# A minibinder against a carboxymuconolactone decarboxylase family protein

The binder covers a patch of helices and loops on its target, a carboxymuconolactone decarboxylase family protein from Euryarchaeota. One target helix presents methionines, lysines and a glutamate before ending in a glycine turn. Beside it, a loop and the start of another helix offer tyrosines and exposed backbone.

Target sequence: MAKVKEEYPDLYKAIVGLNEAAYTGKVIDYRTQKLIALGINAAASDDRATKKQMMSAMKEFGITKDEIVDVLRVVLLTSGMPPFTKSMKILYELVGK

Starting binder, 81 residues: GKKRAIKDAARDALEAAEETDDPEELVAIVNNARDRLRREAGMSDNEFFRLLSRAAQEVPDDDGNLQNQIIGAFRRIIAEA

The two are predicted to dock like this:
């Protein structure tokens, strides 16, 4: 993203604007919006995106291991075992046991 | 003032984060900083998390090291405050 900001500033500005329009924090608070984003990426079984979302959740939002597991419970129910298992493996790699 | 409270809380969080590599303790440090700034500066959760997220986005760390990324984010908050 730093290279996009430098080389394509108009595109970067539009991306930042879209993020701010999506993550308003006005009706559903900002932290909860990030938990929703985590669930969406985990359900999509995108391991790289899921790992980045878990790191962001912890470092930027103080989201705990147990809160991440709560999101993943819903992923299991609604999207099945494979995305749940992959996401739990990523979580344990990040936080250990 | 508010700027001083932000800088002091960030400095204390940074110092605490230097003492542990345990991810759960690091997460607790983030939440303690949030609670302190709510208490001492009236900072809403949304305001705190936007401040912290913006600072963290400036930390170029691909190693996945939670400790270093948290230290980097609070260091940037101190510099910007």
């Amino acid at each position: 993203m730093a290279k996009v900001k430098e080389e394509y500033p108009d595109l970067y500005k539009a991306i930042v604007g879209l993020n701010e329009a999506a993550y308003t924090g006005k009706v559903i608070d900002y932290r909860t919006q990030k938990l929703i984003a985590l669930g969406i990426n985990a359900a999509a079984s995108d391991d790289r995106a899921t790992k980045k979302q878990m790191m962001s959740a912890m470092k930027e939002f103080g989201i705990t291991k147990d809160e991440i597991v709560d999101v993943l419970r819903v992923v299991l129910l609604t999207s099945g075992m494979p995305p749940f298992t992959k996401s739990m493996k990523i979580l344990y790699e990040l936080v250990g046991k | 003032g508010k700027k001083r409270a932000i800088k002091d809380a960030a400095r204390d969080a940074l110092e605490a984060a230097e003492e542990t590599d345990d991810p759960e303790e690091l997460v607790a440090i983030v939440n303690n900083a949030r609670d302190r700034l709510r208490r001492e500066a009236g900072m809403s959760d949304n305001e705190f998390f936007r401040l912290l997220s913006r600072a963290a986005q400036e930390v170029p760390d691909d190693d996945g090291n939670l400790q270093n990324q948290i230290i980097g984010a609070f260091r940037r908050i101190i510099a910007e405050a």

All structures here are predicted, and each binding outcome is computed from the modelled interface rather than measured.

Binder helix 2 lies across the turn at target G62, helix 3 runs past target Y30 and E60, and helix 4 covers target M55, M58 and K59. Each variant is made from, and compared with, the current lead, which at first is the starting design.

## Helix 4 beside target K59

With A73I, predicted binding is greatly reduced. Binder A73 has no consistent contact with the target, and the isoleucine variant cannot be placed reliably. A larger, branched side chain may be hard to accommodate in this particular sequence, but the contacts do not establish a cause.

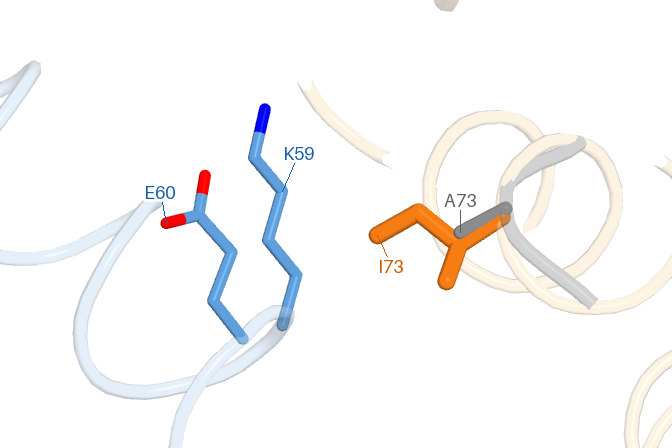
A73I overlaid on the earlier design's pose, with the old side chain in gray, the new one in orange and target K59 and E60 in blue. Only one of the repeated predictions is pictured each time, with dashes for its possible hydrogen bonds; the discussion ignores those that don't recur across predictions.

Q69M comes out behind in the prediction. Binder Q69 both rests against target K59 and hydrogen bonds to it, whereas methionine keeps only the packing. The glutamine's amide, a good partner for a lysine's amino group, probably accounts for the difference, and Q69 stays.

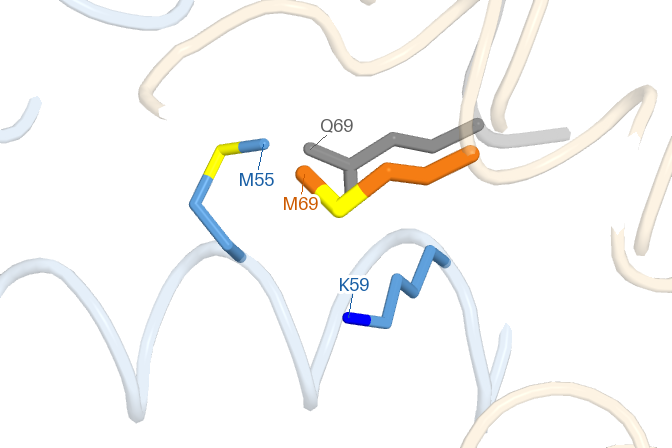
Q69M with target M55 and K59.

## Helix 3 and the loop before target Y30

Together, N46V and N65Y sharply reduce predicted binding. Binder N46 hydrogen bonds to the backbone of target G25 and Y30, while binder loop residue N65 only grazes target M55. The variant has no dependable binding mode. Valine's side chain cannot form hydrogen bonds, which is a plausible cause, though the tyrosine could also contribute.

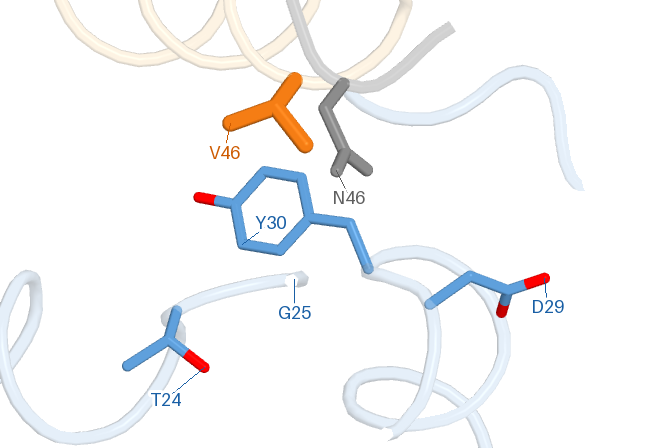
N46V with target T24, G25, D29 and Y30.

R50Q falls far behind in the prediction. Binder R50 lies against target Y30 and hydrogen bonds to the backbone of target Y23 and T24. With glutamine, the binder's placement becomes uncertain. The shorter side chain probably cannot both cover the ring and reach the backbone as arginine does.

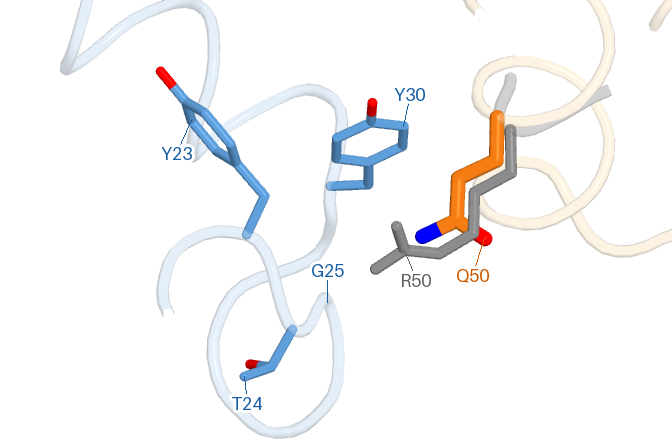
R50Q overlaid on the earlier design's pose, with target Y23, T24, G25 and Y30.

## Around target E60, F61 and G62

A56E lowers predicted binding by a large margin. The small methyl group of binder A56 sits against target E60, and no convincing complex emerges with glutamate in its place. Extra bulk and a negative charge beside another carboxylate are both likely liabilities.

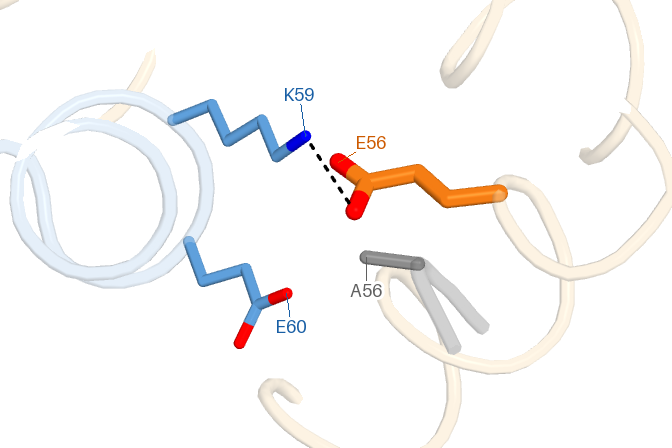
A56E with target K59 and E60.

The pair V30Q and S53K comes out far behind in the prediction. In the current lead, binder V30 touches target G62, and binder S53 contacts target E60 and hydrogen bonds to it. Lysine might seem a natural partner for that glutamate, yet the variant has no reliable placement. Either longer side chain could crowd the interface, and this pair cannot tell us which.

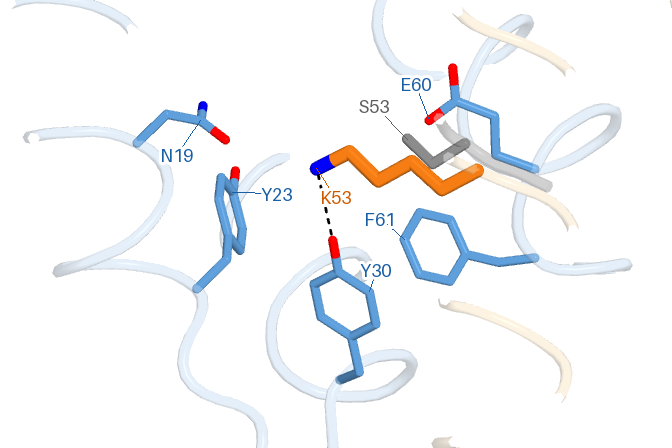
S53K with target N19, Y23, Y30, E60 and F61.

When E24I is combined with V30D, predicted binding drops steeply. Binder E24 only brushes target K65, whereas binder V30 covers target G62, and the variant's position is unresolved. Pressing an aspartate against the turn would probably cost it favorable contact with water, although E24I may share the responsibility.

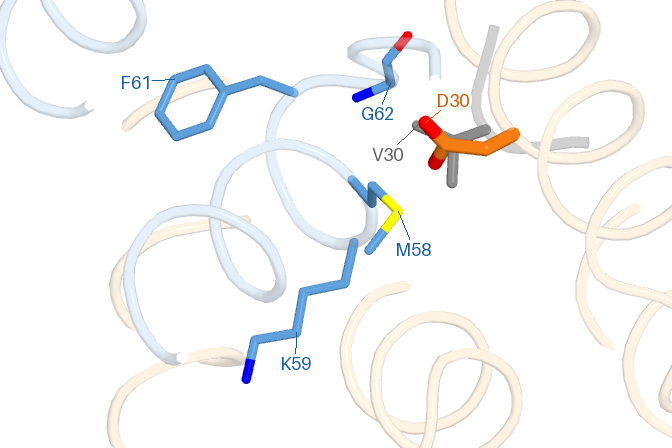
V30D overlaid on the earlier design's pose, with target M58, K59, F61 and G62.

F49Y improves predicted binding, and this variant replaces the starting design as the current lead. Both rings nestle against target Y30, R31 and F61. Tyrosine preserves the aromatic packing and adds a hydroxyl that may suit these partly polar surroundings, but no new hydrogen bond appears to explain the gain.

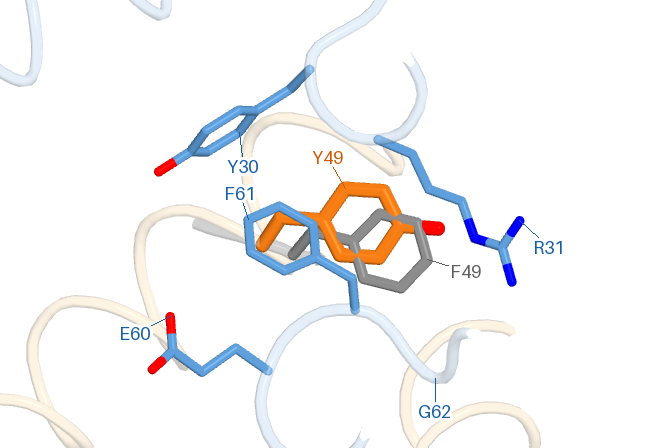
F49Y with target Y30, R31, E60, F61 and G62.

## The rim and the faces of helices 2 and 3

D22E leaves predicted binding essentially unchanged. Neither acid makes a lasting contact with the target from this binder loop, so lengthening the side chain while keeping its charge presumably matters little. The current lead keeps D22.

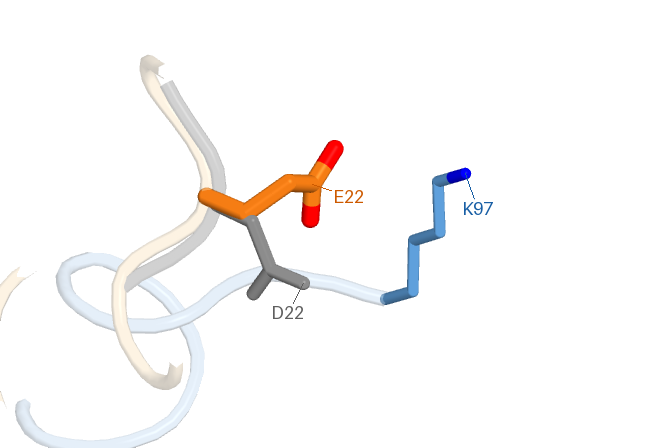
D22E with target K97.

Combining V27S with L52K puts the variant far behind in the prediction. Binder V27 fits against target M58, G62 and T64, and binder L52 lies along target E60. With both hydrophobic side chains turned polar, the complex is no longer modelled with confidence. Lost nonpolar packing is a reasonable explanation, but it cannot be assigned to either position alone.

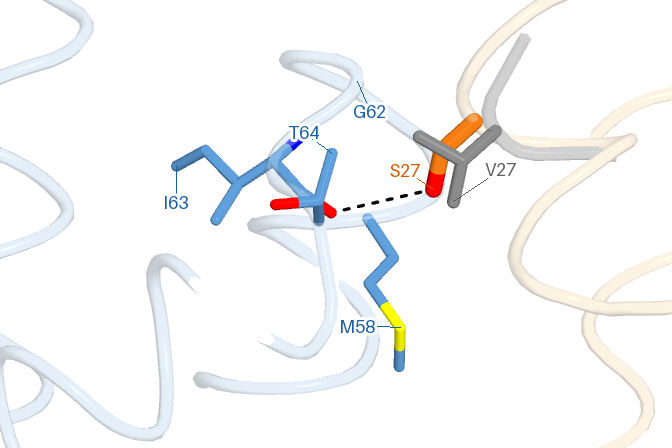
V27S with target M58, G62, I63 and T64.

S53H comes out about level in the prediction. In the current lead, binder S53 hydrogen bonds to target E60; histidine keeps that bond and adds some packing against the same residue. The position evidently has room for a ring that preserves the polar interaction, but the mutation is not carried forward.

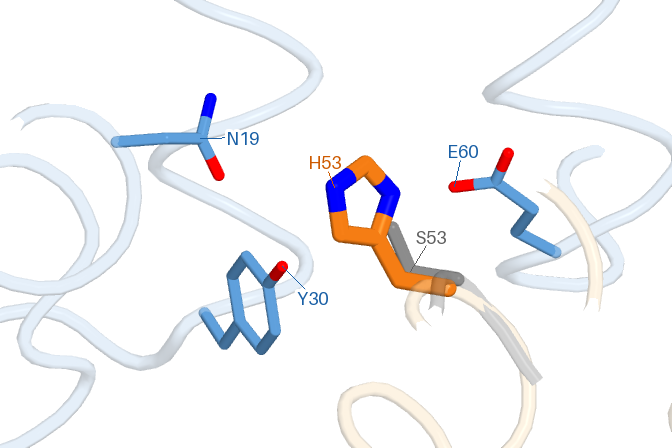
S53H with target N19, Y30 and E60.

## From target K59 to the glycine turn

I70R greatly reduces predicted binding. Binder I70 leans against target K59, and the arginine variant finds no dependable position. A lysine has a hydrocarbon stem as well as a charged tip, so isoleucine can be a good neighbor, while arginine probably brings a repelling charge too close.

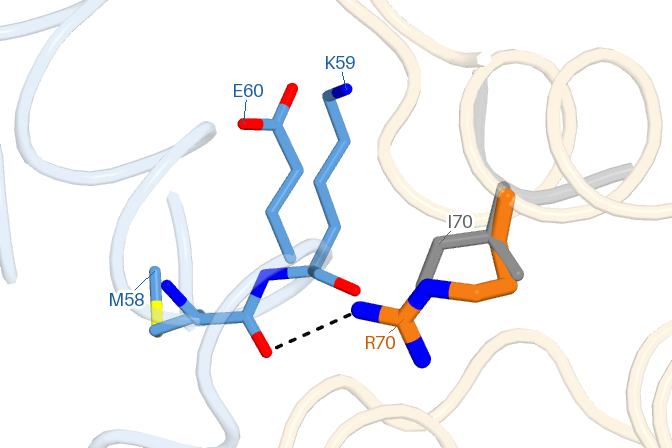
I70R with target M58, K59 and E60.

V30Q, now on its own, lands far behind in the prediction. The contact between binder V30 and target G62 gives way to an uncertain complex. This mutation could therefore account for the earlier result with S53K, leaving that lysine's effect unknown. Both the glutamine and aspartate variants fit the idea that the turn prefers a compact, nonpolar partner here.

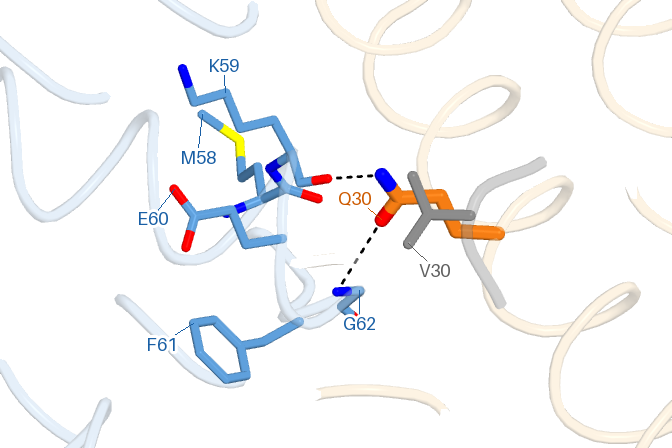
V30Q with target M58, K59, E60, F61 and G62.

## Charged neighbors at target R31 and K52

With R34T, predicted binding is much reduced. Binder R34 sits near target R31, so removing one of two like charges might look helpful, yet the threonine variant cannot be placed with confidence. The contacts do not explain this. One possibility is that threonine, which is less favorable in helices, unsettles binder helix 2.

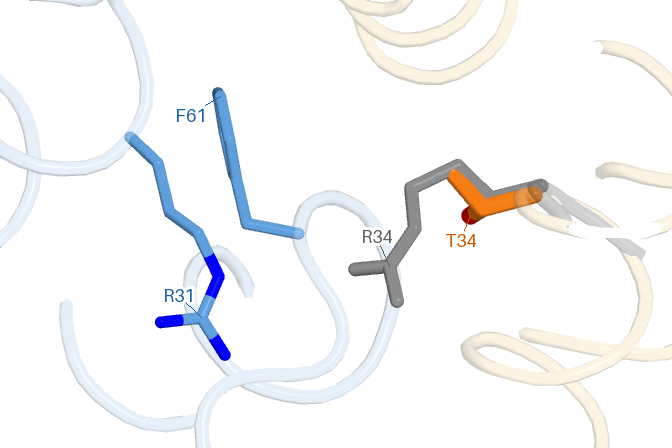
R34T overlaid on the earlier design's pose, with target R31 and F61.

D61N trails the current lead by a wide margin in the prediction. Binder loop residue D61 makes only glancing contact with target K52, but the asparagine variant has no well-defined binding mode. Because the two side chains are nearly the same size, the negative charge may be what matters beside this lysine-rich helix.

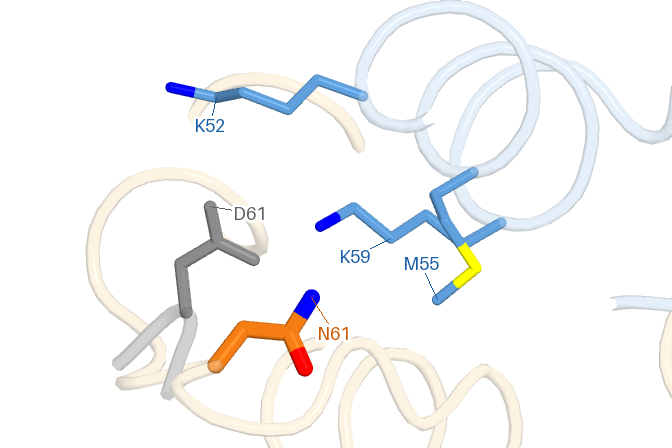
D61N overlaid on the earlier design's pose, with target K52, M55 and K59.

## Along the target helix from K51 to E60

L52F and L66R together cut predicted binding severely. Binder L52 contacts target E60, and binder L66 sits among target M55, M58 and K59. The variant yields no trustworthy complex. Arginine seems poorly suited to two methionines and a lysine, though the rigid phenylalanine ring could also interfere.

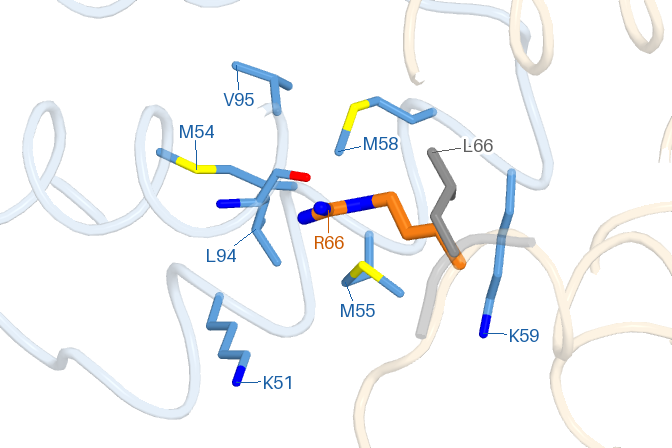
L66R overlaid on the earlier design's pose, with target K51, M54, M55, M58, K59, L94 and V95.

L52M and G64D together come out ahead in the prediction, and both join F49Y in the current lead. Binder M52 lies against target E60, as the leucine does. Where binder G64 only skims target M55 and L94, aspartate contacts target K51 and forms a salt bridge with it. Elsewhere, binder A56 picks up contact with target K59, and binder R54 loses its salt bridge to target E20. The new charge pair is an appealing explanation, but neither mutation is tested alone.

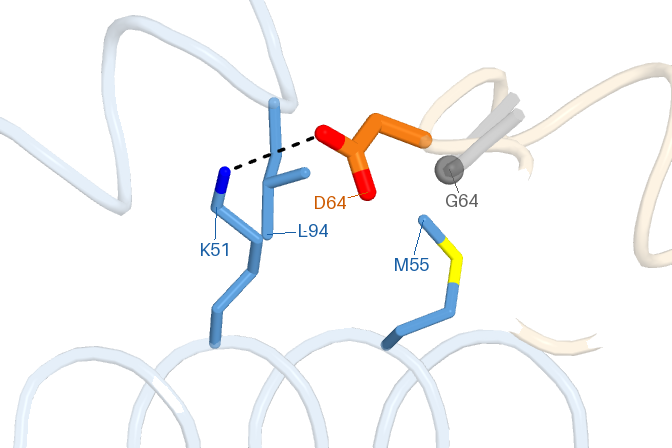
G64D with target K51, M55 and L94.

A73I, applied to this lead, improves predicted binding and is kept. Alanine still has no consistent target contact, whereas isoleucine reaches target K59, and binder A56 gives up its contact with that lysine. The same mutation is far behind when modelled in the starting design. The intervening mutations may have adjusted or steadied the interface enough to make the extra bulk useful, so a result in one sequence need not hold in another.

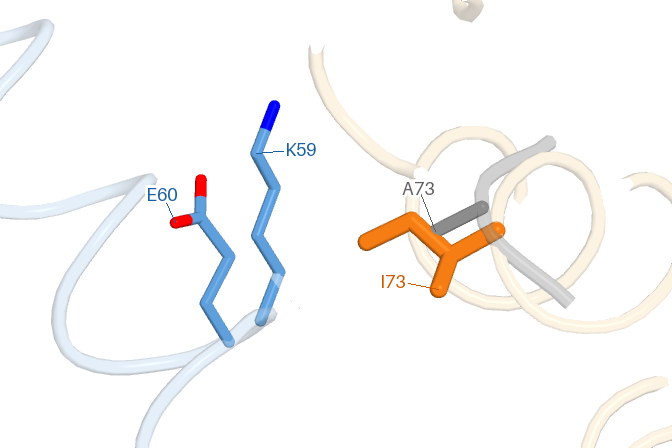
A73I with target K59 and E60.

## The whole interface

The best design overall carries F49Y, L52M, G64D and A73I. It ranks far ahead of the start in predicted binding, and its interface is modelled with confidence.

Final binder sequence: GKKRAIKDAARDALEAAEETDDPEELVAIVNNARDRLRREAGMSDNEFYRLMSRAAQEVPDDDDNLQNQIIGIFRRIIAEA

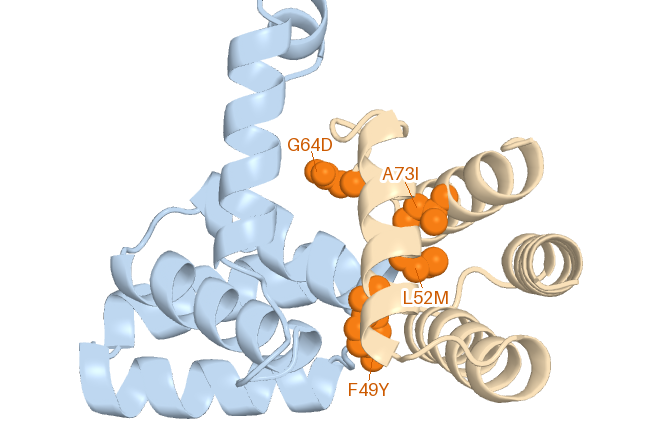
The final complex, with the target in pale blue, the binder in pale orange and the side chains that differ from the start as orange spheres.

At the target's G62 turn, the predictions favor compact nonpolar side chains, binder V27 and V30, alongside a backbone hydrogen bond from binder N31. Around target Y30, they favor tyrosine over phenylalanine at binder position 49, with binder N46 and R50 bonding to exposed target backbone. Target E60 is best met by a small residue at binder position 56, a hydrogen-bonding serine or histidine at 53, and a flexible nonpolar side chain such as methionine at 52.

Over target M55, M58 and K59, the favored cover is hydrophobic, supplied by binder L66, I70 and, given the other retained mutations, I73, with binder Q69 hydrogen bonding to the lysine. Complementary charges surround this core in the final model, where binder R54, E58, D61 and D64 pair with target E20, K5, K52 and K51, respectively.

The predictions argue against glutamine at binder position 30 or 50, glutamate at 56, methionine at 69 and arginine at 70. They also caution against treating binder R34 or D61 as dispensable because their starting contacts look unfavorable or slight. Serine at binder position 27, valine at 46 and arginine at 66 look unpromising too, although that evidence comes only from paired mutations.